User: The target is DUF2591 domain-containing protein.
Target sequence: MSTVEMKTADLIGPALDWAVAVIEGYDLMKHPFRRAFIPNFGYCDYSPSTNWNFGGPLIEKYKLDIGAPMENIPGQWNANTEWGHPMGTPGPTALIAACRAIVREWLGEIVSVPAELISMGGTE
Starting binder sequence: SYEERARKKVKEDLEFAREVLSEEDFQVFYALYLALAKALGSSRDAIRLVFKINGRFIRSKKLAKQ

Co-folded model of the target and the binder:
């Protein structure tokens, strides 16, 4: 399995979801699917960065501080962990910011992402 | 302990703010922090709140000078 180093701040889509899954203990690299057994949901695509059913519980679990965009910084959500960097972690949506903040805390500023997830291009 | 970790984190966050803000902006930041710390009874809560309010408007010291 080849990997590509990516900045956590740039993670999005399947790559971001995979990074969160690693932290949560789900193996999304079983061929050929982005699926795992998720408690209360069964075998499904794990997409915490776009699906509130998966992302919302993470906000509670990690006690994330979520900030909506302000007028002077339009379109930029922010999320932070309890002991995280004081400026927090930005994202274009609440769930993306939240997932990036979690990944930053547990995996750091740079993550080695399976190349397959980058070539998928956020498809089905 | 939580208290020791919180004091260390507040110190580190204040030093970060001092580093990235102009002297004038830091004085405003610090005054707000002190007022909130007094009102909330918690330096950790105050620093988190001040950064939440001001962090996204704080320009980088590097960008402001260069």
């Amino acid at each position: 399995m080849s990997t590509v180093e990516m900045k956590t701040a740039d993670l999005i889509g399947p790559a971001l979801d995979w990074a969160v899954a690693v932290i949560e203990g789900y193996d999304l690299m079983k061929h050929p699917f982005r699926r795992a057994f998720i408690p209360n949901f069964g075998y499904c695509d794990y997409s915490p960065s776009t699906n509130w059913n998966f992302g919302g519980p993470l906000i509670e679990k990690y006690k994330l501080d979520i900030g909506a965009p302000m007028e002077n910084i339009p379109g930029q959500w922010n999320a932070n962990t309890e002991w995280g960097h004081p400026m927090g972690t930005p994202g274009p949506t609440a769930l993306i910011a939240a997932c990036r903040a979690i990944v930053r805390e547990w995996l750091g500023e740079i993550v080695s992402v399976p190349a397959e997830l980058i070539s998928m291009g956020g498809t089905e | 302990s939580y208290e020791e970790r919180a004091r260390k984190k507040v110190k580190e966050d204040l030093e970060f703010a001092r580093e990235v803000l102009s002297e004038e902006d830091f004085q405003v930041f610090y005054a707000l922090y002190l007022a909130l710390a007094k009102a909330l009874g918690s330096s950790r809560d105050a620093i988190r709140l001040v950064f939440k309010i001001n962090g996204r408007f704080i320009r980088s010291k590097k960008l402001a000078k260069q």
Every structure and every effect discussed here is computed by a prediction model, and none has been confirmed by experiment. The first step is K to V at position 62, in helix 3 of the binder. What does it do?

Reply: It makes almost no difference to predicted binding, so the starting sequence stays the working design. K62 has no steady contact with the target, and V62 has none either. A side chain that meets nothing on the target probably has little direct influence, whether it is charged or greasy.

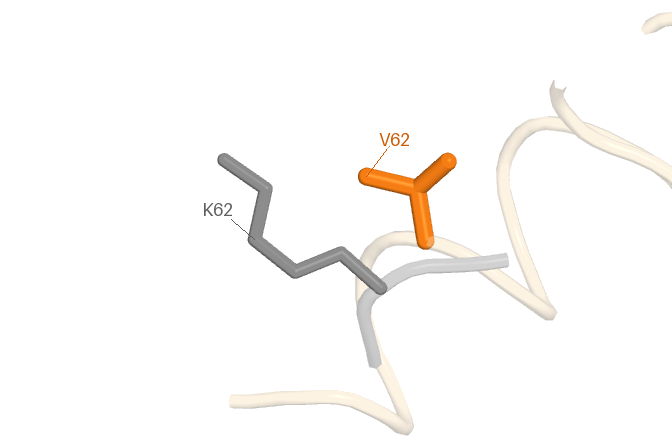
K to V at position 62, with the old binder laid onto the new pose, the old side chain gray and the new one orange; target residues are blue in these views, but none is close enough to be drawn here. These views use one predicted model apiece and draw its polar contacts as dashes; only those that persist from model to model count as bonds in the text.

User: Next, two mutations together: R to I at position 5, in helix 1, and K to E at position 52, in helix 3. Is the pair better or worse?

Reply: The pair is predicted to weaken binding severely, and the working design is unchanged. Before the step, R5 lies against the target's W83, and K52 forms a salt bridge with the target's D65. The model can't place the double mutant reliably, so its new contacts can't be read. E52 would bring a negative charge towards the negative D65, which plausibly hurts, but R5 changes too, and this step can't divide the blame.

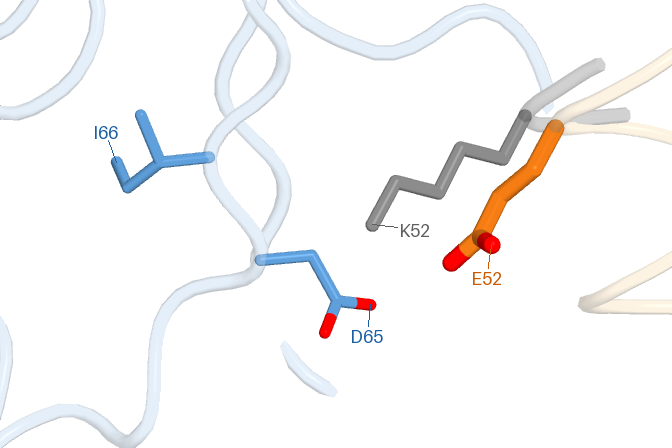
K to E at position 52, with the target's D65 and I66.

User: What about I to L at position 58, in helix 3?

Reply: No real change is predicted, and I58 stays in the working design. The isoleucine rests against the target's M87, and so does the leucine. Both are nonpolar and similar in size, which probably explains the tie. The binder's R56 also picks up a hydrogen bond to the target's N72, without a visible benefit in the prediction.

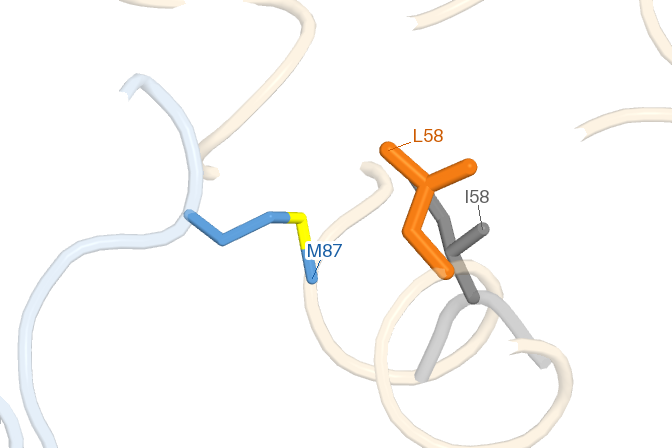
I to L at position 58, with the target's M87.

User: Then R to W at position 56, also in helix 3. That swaps a charged chain for a large aromatic one.

Reply: The two come out level in the prediction, so R56 is kept. The arginine sits against the target's G67, M70 and I73. The tryptophan gives up G67 but still covers M70 and I73, and adds N72. Its broad nonpolar surface likely makes up for the lost arginine contacts.

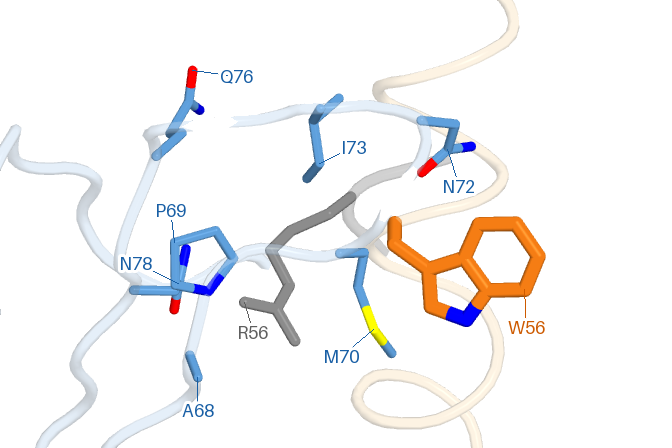
R to W at position 56, with the target's A68, P69, M70, N72, I73, Q76 and N78.

User: The next mutation is S to P at position 42, in a loop. Does it matter?

Reply: Yes: it comes out ahead in the prediction, and P42 joins the working design. Neither S42 nor P42 has a steady contact with the target, so the effect must be indirect. The binder shifts on the target. Y2 gains a hydrogen bond to the target's E82, and R48 gains a salt bridge with that same residue. In exchange, R44 loses its hydrogen bond to the backbone of E82, and F51 leaves P86 and M87. Proline restricts a loop's flexibility, which may favor the new pose, though the contacts alone don't prove it.

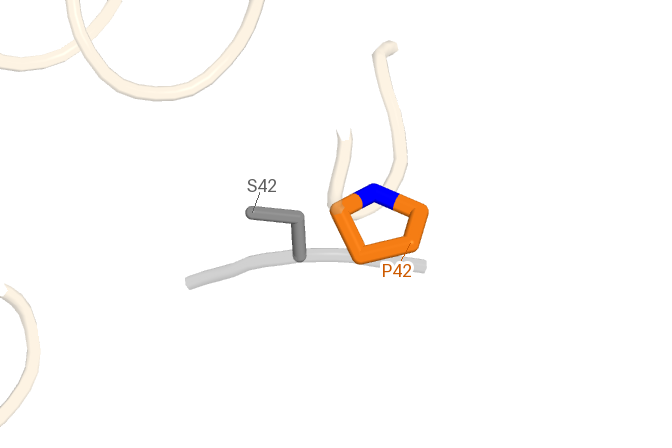
S to P at position 42, with the old binder laid onto the new pose; no target residue is close enough to be drawn.

User: With P42 in place, consider R to S at position 59, in helix 3.

Reply: Predicted binding drops sharply, so R59 stays. In the working design this arginine lies along the target's N78 and M87, and its side chain hydrogen-bonds to the backbone of P86. S59 keeps only a marginal contact with M87, probably because it is too short to do the same job. The pose shifts as well: Y2 and R48 lose their links to E82, while R44 regains its hydrogen bond to that residue's backbone.

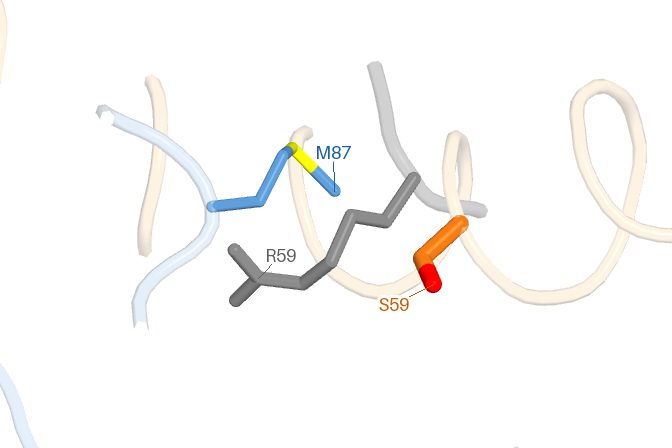
R to S at position 59, with the old binder laid onto the new pose and the target's M87.

User: Now a pair: R to V at position 5 and F to Y at position 51, in helices 1 and 3. How does it fare?

Reply: Far behind the working design in the prediction, so neither mutation is kept. R5 and F51 both lie against the target's W83 beforehand. Afterwards the model offers no dependable placement, so there are no new contacts to compare. V5 is shorter and uncharged, and Y51 adds a polar hydroxyl to an aromatic ring. Either could contribute, and the step doesn't separate them.

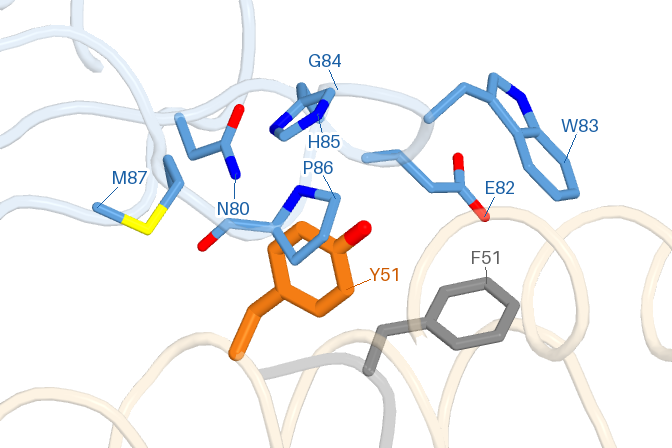
F to Y at position 51, with the variant laid onto the earlier design's pose and the target's N80, E82, W83, G84, H85, P86 and M87.

User: Position 56 comes up again, this time R to N.

Reply: Predicted binding holds steady, and the working design keeps R56. Since the shift in pose, that arginine forms a salt bridge with the target's D65. N56 is uncharged and can't replace it; it only grazes M70. Elsewhere, R59 gains contact with M70 but loses its hydrogen bond to the backbone of P86, and a hydrogen bond from the backbone of L63 to N72 disappears. The contacts don't explain why these losses cost so little, but the salt bridge at position 56 seems dispensable.

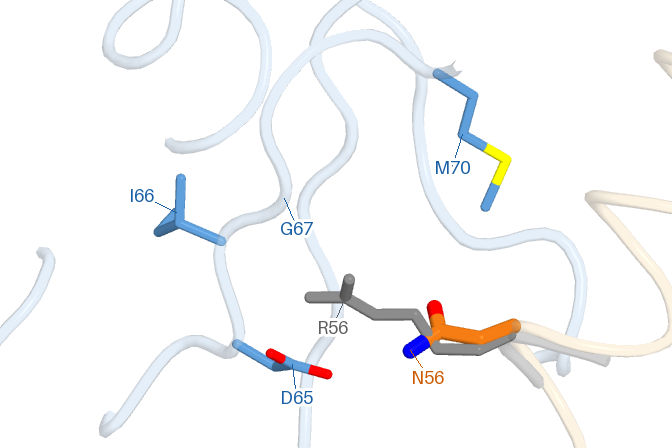
R to N at position 56, with the target's D65, I66, G67 and M70.

User: Next come L to M at position 32, in helix 2, and K to V at position 62 once more, made together.

Reply: This pair is predicted to strengthen binding, and both M32 and V62 are carried forward. Position 32 has no steady target contact before or after. Position 62 now sits against the target's M87, as lysine and as valine alike. Nonpolar V62 may suit nonpolar M87 better, but that is only an inference. The same mutation was neutral by itself in the starting design, where it met nothing, and M32 isn't tested alone, so the credit stays shared. The one listed loss is the hydrogen bond from the backbone of L63 to N72.

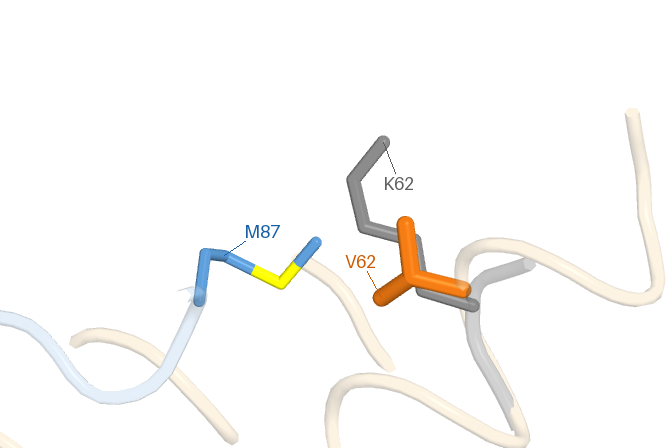
K to V at position 62, with the target's M87.

User: Using that updated design, what happens with R to I at position 59?

Reply: It is predicted to weaken binding by a wide margin, and R59 remains. I59 still meets the target's M87, but the contact with N78 and the hydrogen bond to the backbone of P86 are gone. Isoleucine has no polar group in its side chain to make that bond, a likely part of the problem. The salt bridge to D65 also passes from R56 to K52, which doesn't rescue the prediction.

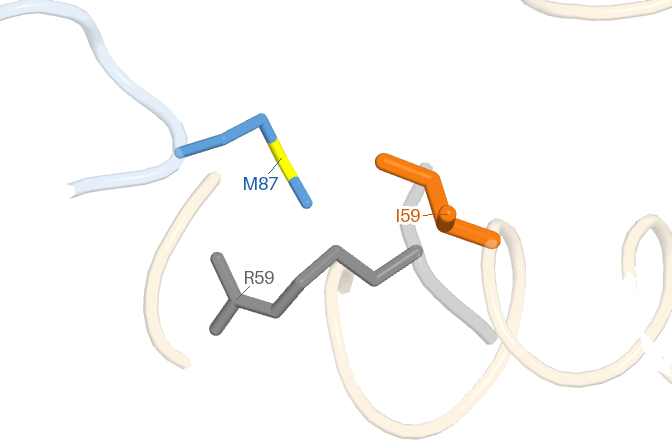
R to I at position 59, with the old binder laid onto the new pose and the target's M87.

User: And I to Q at position 58? Leucine was acceptable there.

Reply: Glutamine falls far behind in the prediction, so I58 stays. In the working design I58 rests against the target's P86. The model has no trustworthy placement for the variant, so the fate of that contact is unknown. A polar side chain in place of a nonpolar one is the probable difficulty, which also fits the tolerance of leucine.

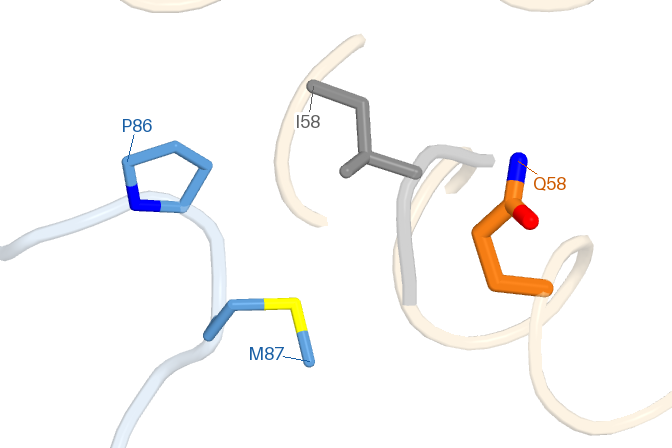
I to Q at position 58, with the variant laid onto the earlier design's pose and the target's P86 and M87.

User: Try position 59 with a smaller nonpolar residue: R to V.

Reply: Another large predicted loss, and the working design doesn't change. R59's contacts with N78 and M87 and its hydrogen bond to the backbone of P86 give way to a single contact between V59 and the target's I73. Valine is shorter than arginine and can't hydrogen-bond through its side chain, so it probably can't fill the role. The pose moves too. R44 returns to E82 and W83, while Y2 loses its hydrogen bond to E82, R48 its contact with E82, and F51 its contact with W83.

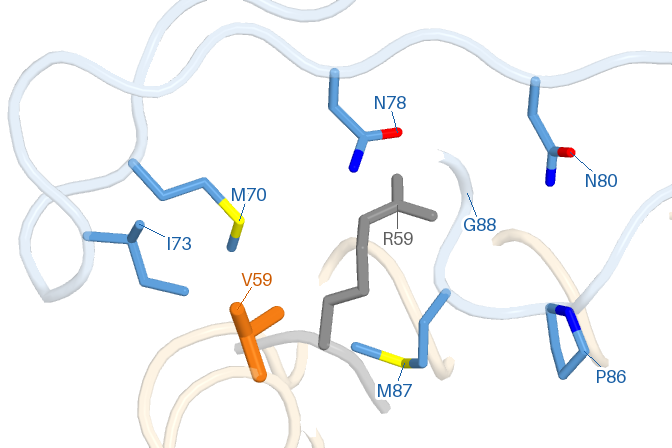
R to V at position 59, with the target's M70, I73, N78, N80, P86, M87 and G88.

User: Two neighbors in helix 1 change next: R to N at position 5 and A to G at position 6.

Reply: Predicted binding is much weaker, and both original residues stay. N5 still touches the target's W83, as R5 does, but G6 has only a slight contact where A6 had a fuller one. Glycine lacks a side chain and tends to loosen helices, while asparagine lacks arginine's charge; either may matter, and the pair leaves it open. Further away, K52 and R56 lose their contacts with D65, and L63 leaves M87. R56 gains a hydrogen bond to the backbone of A68.

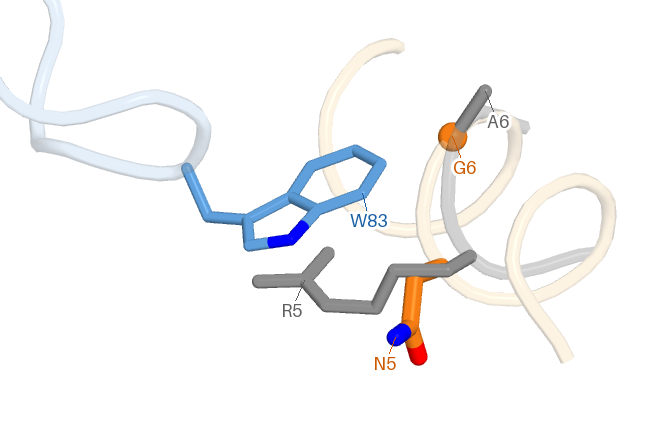
R to N at position 5 and A to G at position 6, with the target's W83.

User: What about D to A at position 13, in helix 1, together with R to N at position 59?

Reply: The pair comes out far behind in the prediction and is not kept. D13 sits against the target's P86, and R59 makes its usual contacts with N78, M87 and the backbone of P86. The double mutant can't be placed with confidence, so its contacts stay unknown. N59 is shorter than arginine and uncharged, and the single mutations already tried at position 59 were costly, so it is a likely contributor. The part played by A13 can't be judged.

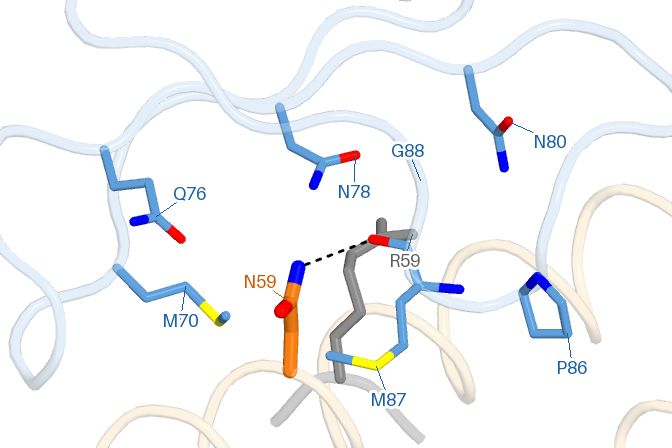
R to N at position 59, with the target's M70, Q76, N78, N80, P86, M87 and G88.

User: R to D at position 56 reverses the charge. Is that tolerated?

Reply: It is: predicted binding is essentially unchanged, and the working design keeps R56. The arginine's salt bridge with the target's D65 is lost, and D56 has just a faint contact with M70. The binder's R48 now forms a salt bridge with D65, and R59 gains contact with M70. That replacement charge pairing may offset the loss.

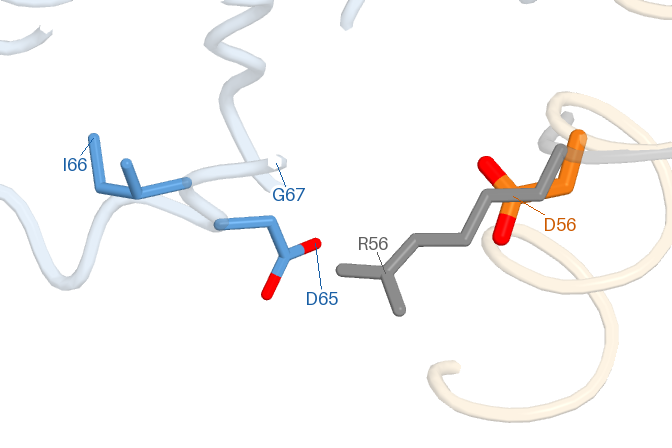
R to D at position 56, with the target's D65, I66 and G67.

User: Then L to A at position 63, near the end of helix 3.

Reply: The prediction barely registers it, so L63 stays. Leucine touches the target's I73 and M87; the smaller alanine keeps I73 and loses M87. The M87 contact from this position appears to add little, perhaps because other binder residues also cover that methionine.

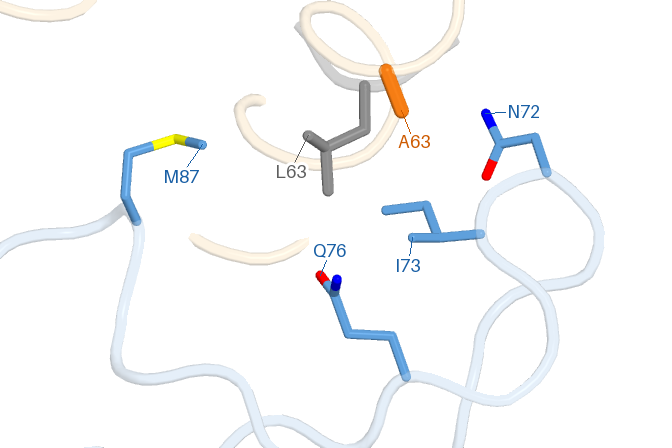
L to A at position 63, with the target's N72, I73, Q76 and M87.

User: Now R to F at position 5, combined with A to D at position 64, in helix 3.

Reply: Together they are predicted to weaken binding heavily, and neither is adopted. F5 still lies against the target's W83, and D64 gains a hydrogen bond to N72, where A64 had only a weak contact. Against that, Y2 loses its hydrogen bond to E82, and K9 loses its bond to the backbone of G84. The pair removes one positive charge and adds a negative one, which may not suit this site, but the step can't say which mutation does the harm.

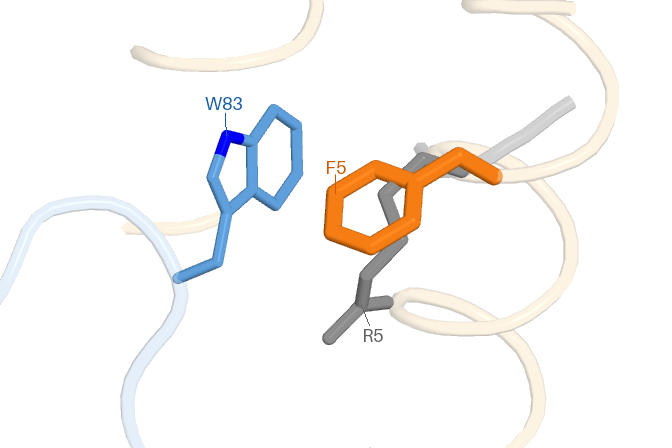
R to F at position 5, with the target's W83.

User: Next, K to R at position 52 with R to G at position 59.

Reply: The prediction again falls a long way, and the working design stands. R52 forms a salt bridge with the target's D65, where K52 only makes contact. G59, with no side chain, keeps a trace of contact with M87 and loses N78 and the hydrogen bond to the backbone of P86. That loss probably outweighs any gain at position 52, though the two aren't tested apart here. The pose shifts too: R44 returns to W83 and the backbone of E82, F51 moves from W83 to P86, R48 leaves E82, and R56 loses its salt bridge with D65.

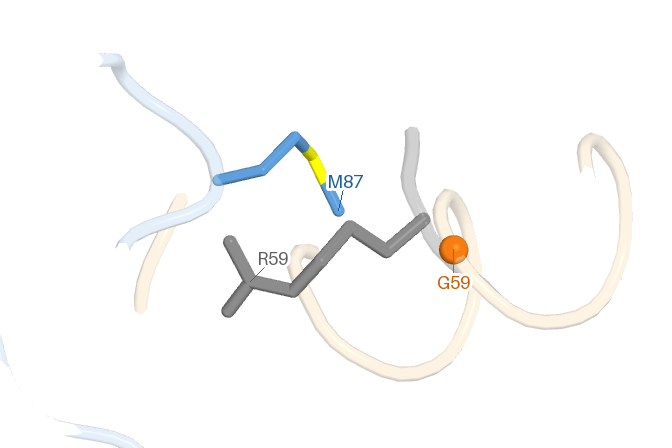
R to G at position 59, with the old binder laid onto the new pose and the target's M87.

User: And R to F at position 5 without any partner?

Reply: It is still predicted to weaken binding greatly, so R5 stays. This isolates the phenylalanine: it is enough to cause a large predicted loss without D64. F5 keeps its contact with the target's W83, so touching that tryptophan isn't sufficient. The missing positive charge is a plausible reason, but the listed contacts don't settle it.

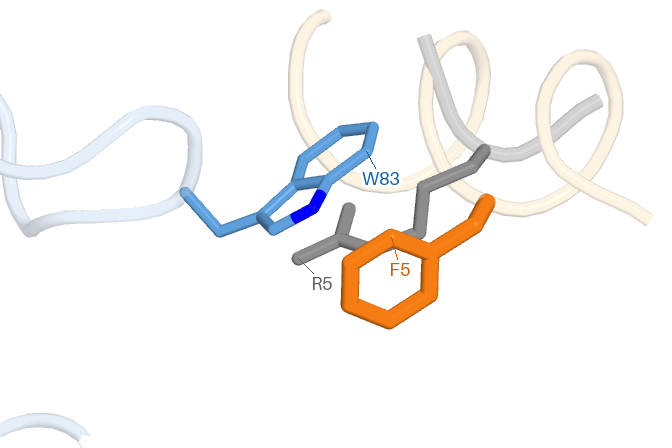
R to F at position 5, with the target's W83.

User: Which design is the overall best, and how does it differ from the start?

Reply: The best is the working design that carries S to P at position 42, L to M at position 32 and K to V at position 62. It is predicted to bind far better than the starting design, and the model is confident in its interface.
Final binder sequence: SYEERARKKVKEDLEFAREVLSEEDFQVFYAMYLALAKALGPSRDAIRLVFKINGRFIRSKVLAKQ

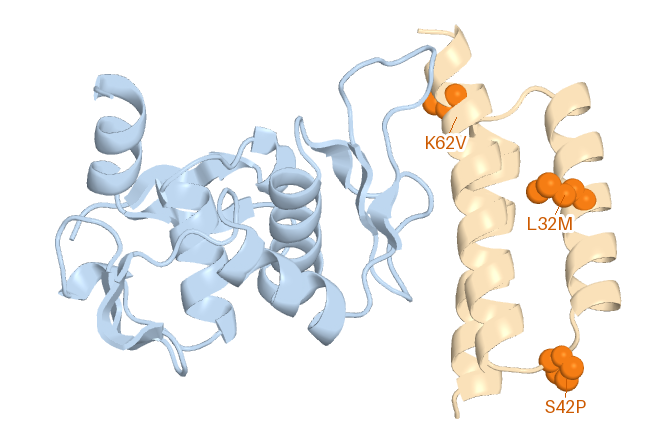
The whole final complex, with the target in pale blue, the binder in pale orange, and the side chains that differ from the start as orange spheres.

User: What does this target want from a binder, then?

Reply: The predictions favor two binder helices, 1 and 3, working along the target's stretch from E82 to M87, with helix 3 also reaching D65, M70, I73 and N78.

The clearest demand is for arginine at position 59. Serine, isoleucine and valine each cost a great deal alone, and asparagine and glycine did so in pairs. The position seems to need both length and a polar, charged end to reach N78, M87 and the backbone of P86. Arginine is also favored at position 5, against W83. Phenylalanine fails there alone, while isoleucine, valine and asparagine fail only in company, so their own share is less certain.

Position 58 calls for a nonpolar side chain facing P86 and M87: leucine matches isoleucine, and glutamine does badly. Position 62 accepts valine beside M87, though its benefit is tied to M32. Position 56 is forgiving, since tryptophan in the starting design, and asparagine and aspartate later, all hold level. Position 63 tolerates alanine.

Several other contacts look useful but are untested: Y2 and R48 with E82, K9 with W83 and the backbone of G84, and F16 against H85, P86 and M87. Positions 6, 13, 51, 52 and 64 changed only alongside others, so their separate needs remain open.

What to avoid, on these predictions, is trimming or neutralizing R59, replacing R5 merely to keep contact with W83, and putting a polar residue at position 58. Residues away from the interface deserve attention too: P42 touches nothing on the target, yet it comes with a new pose and a better prediction.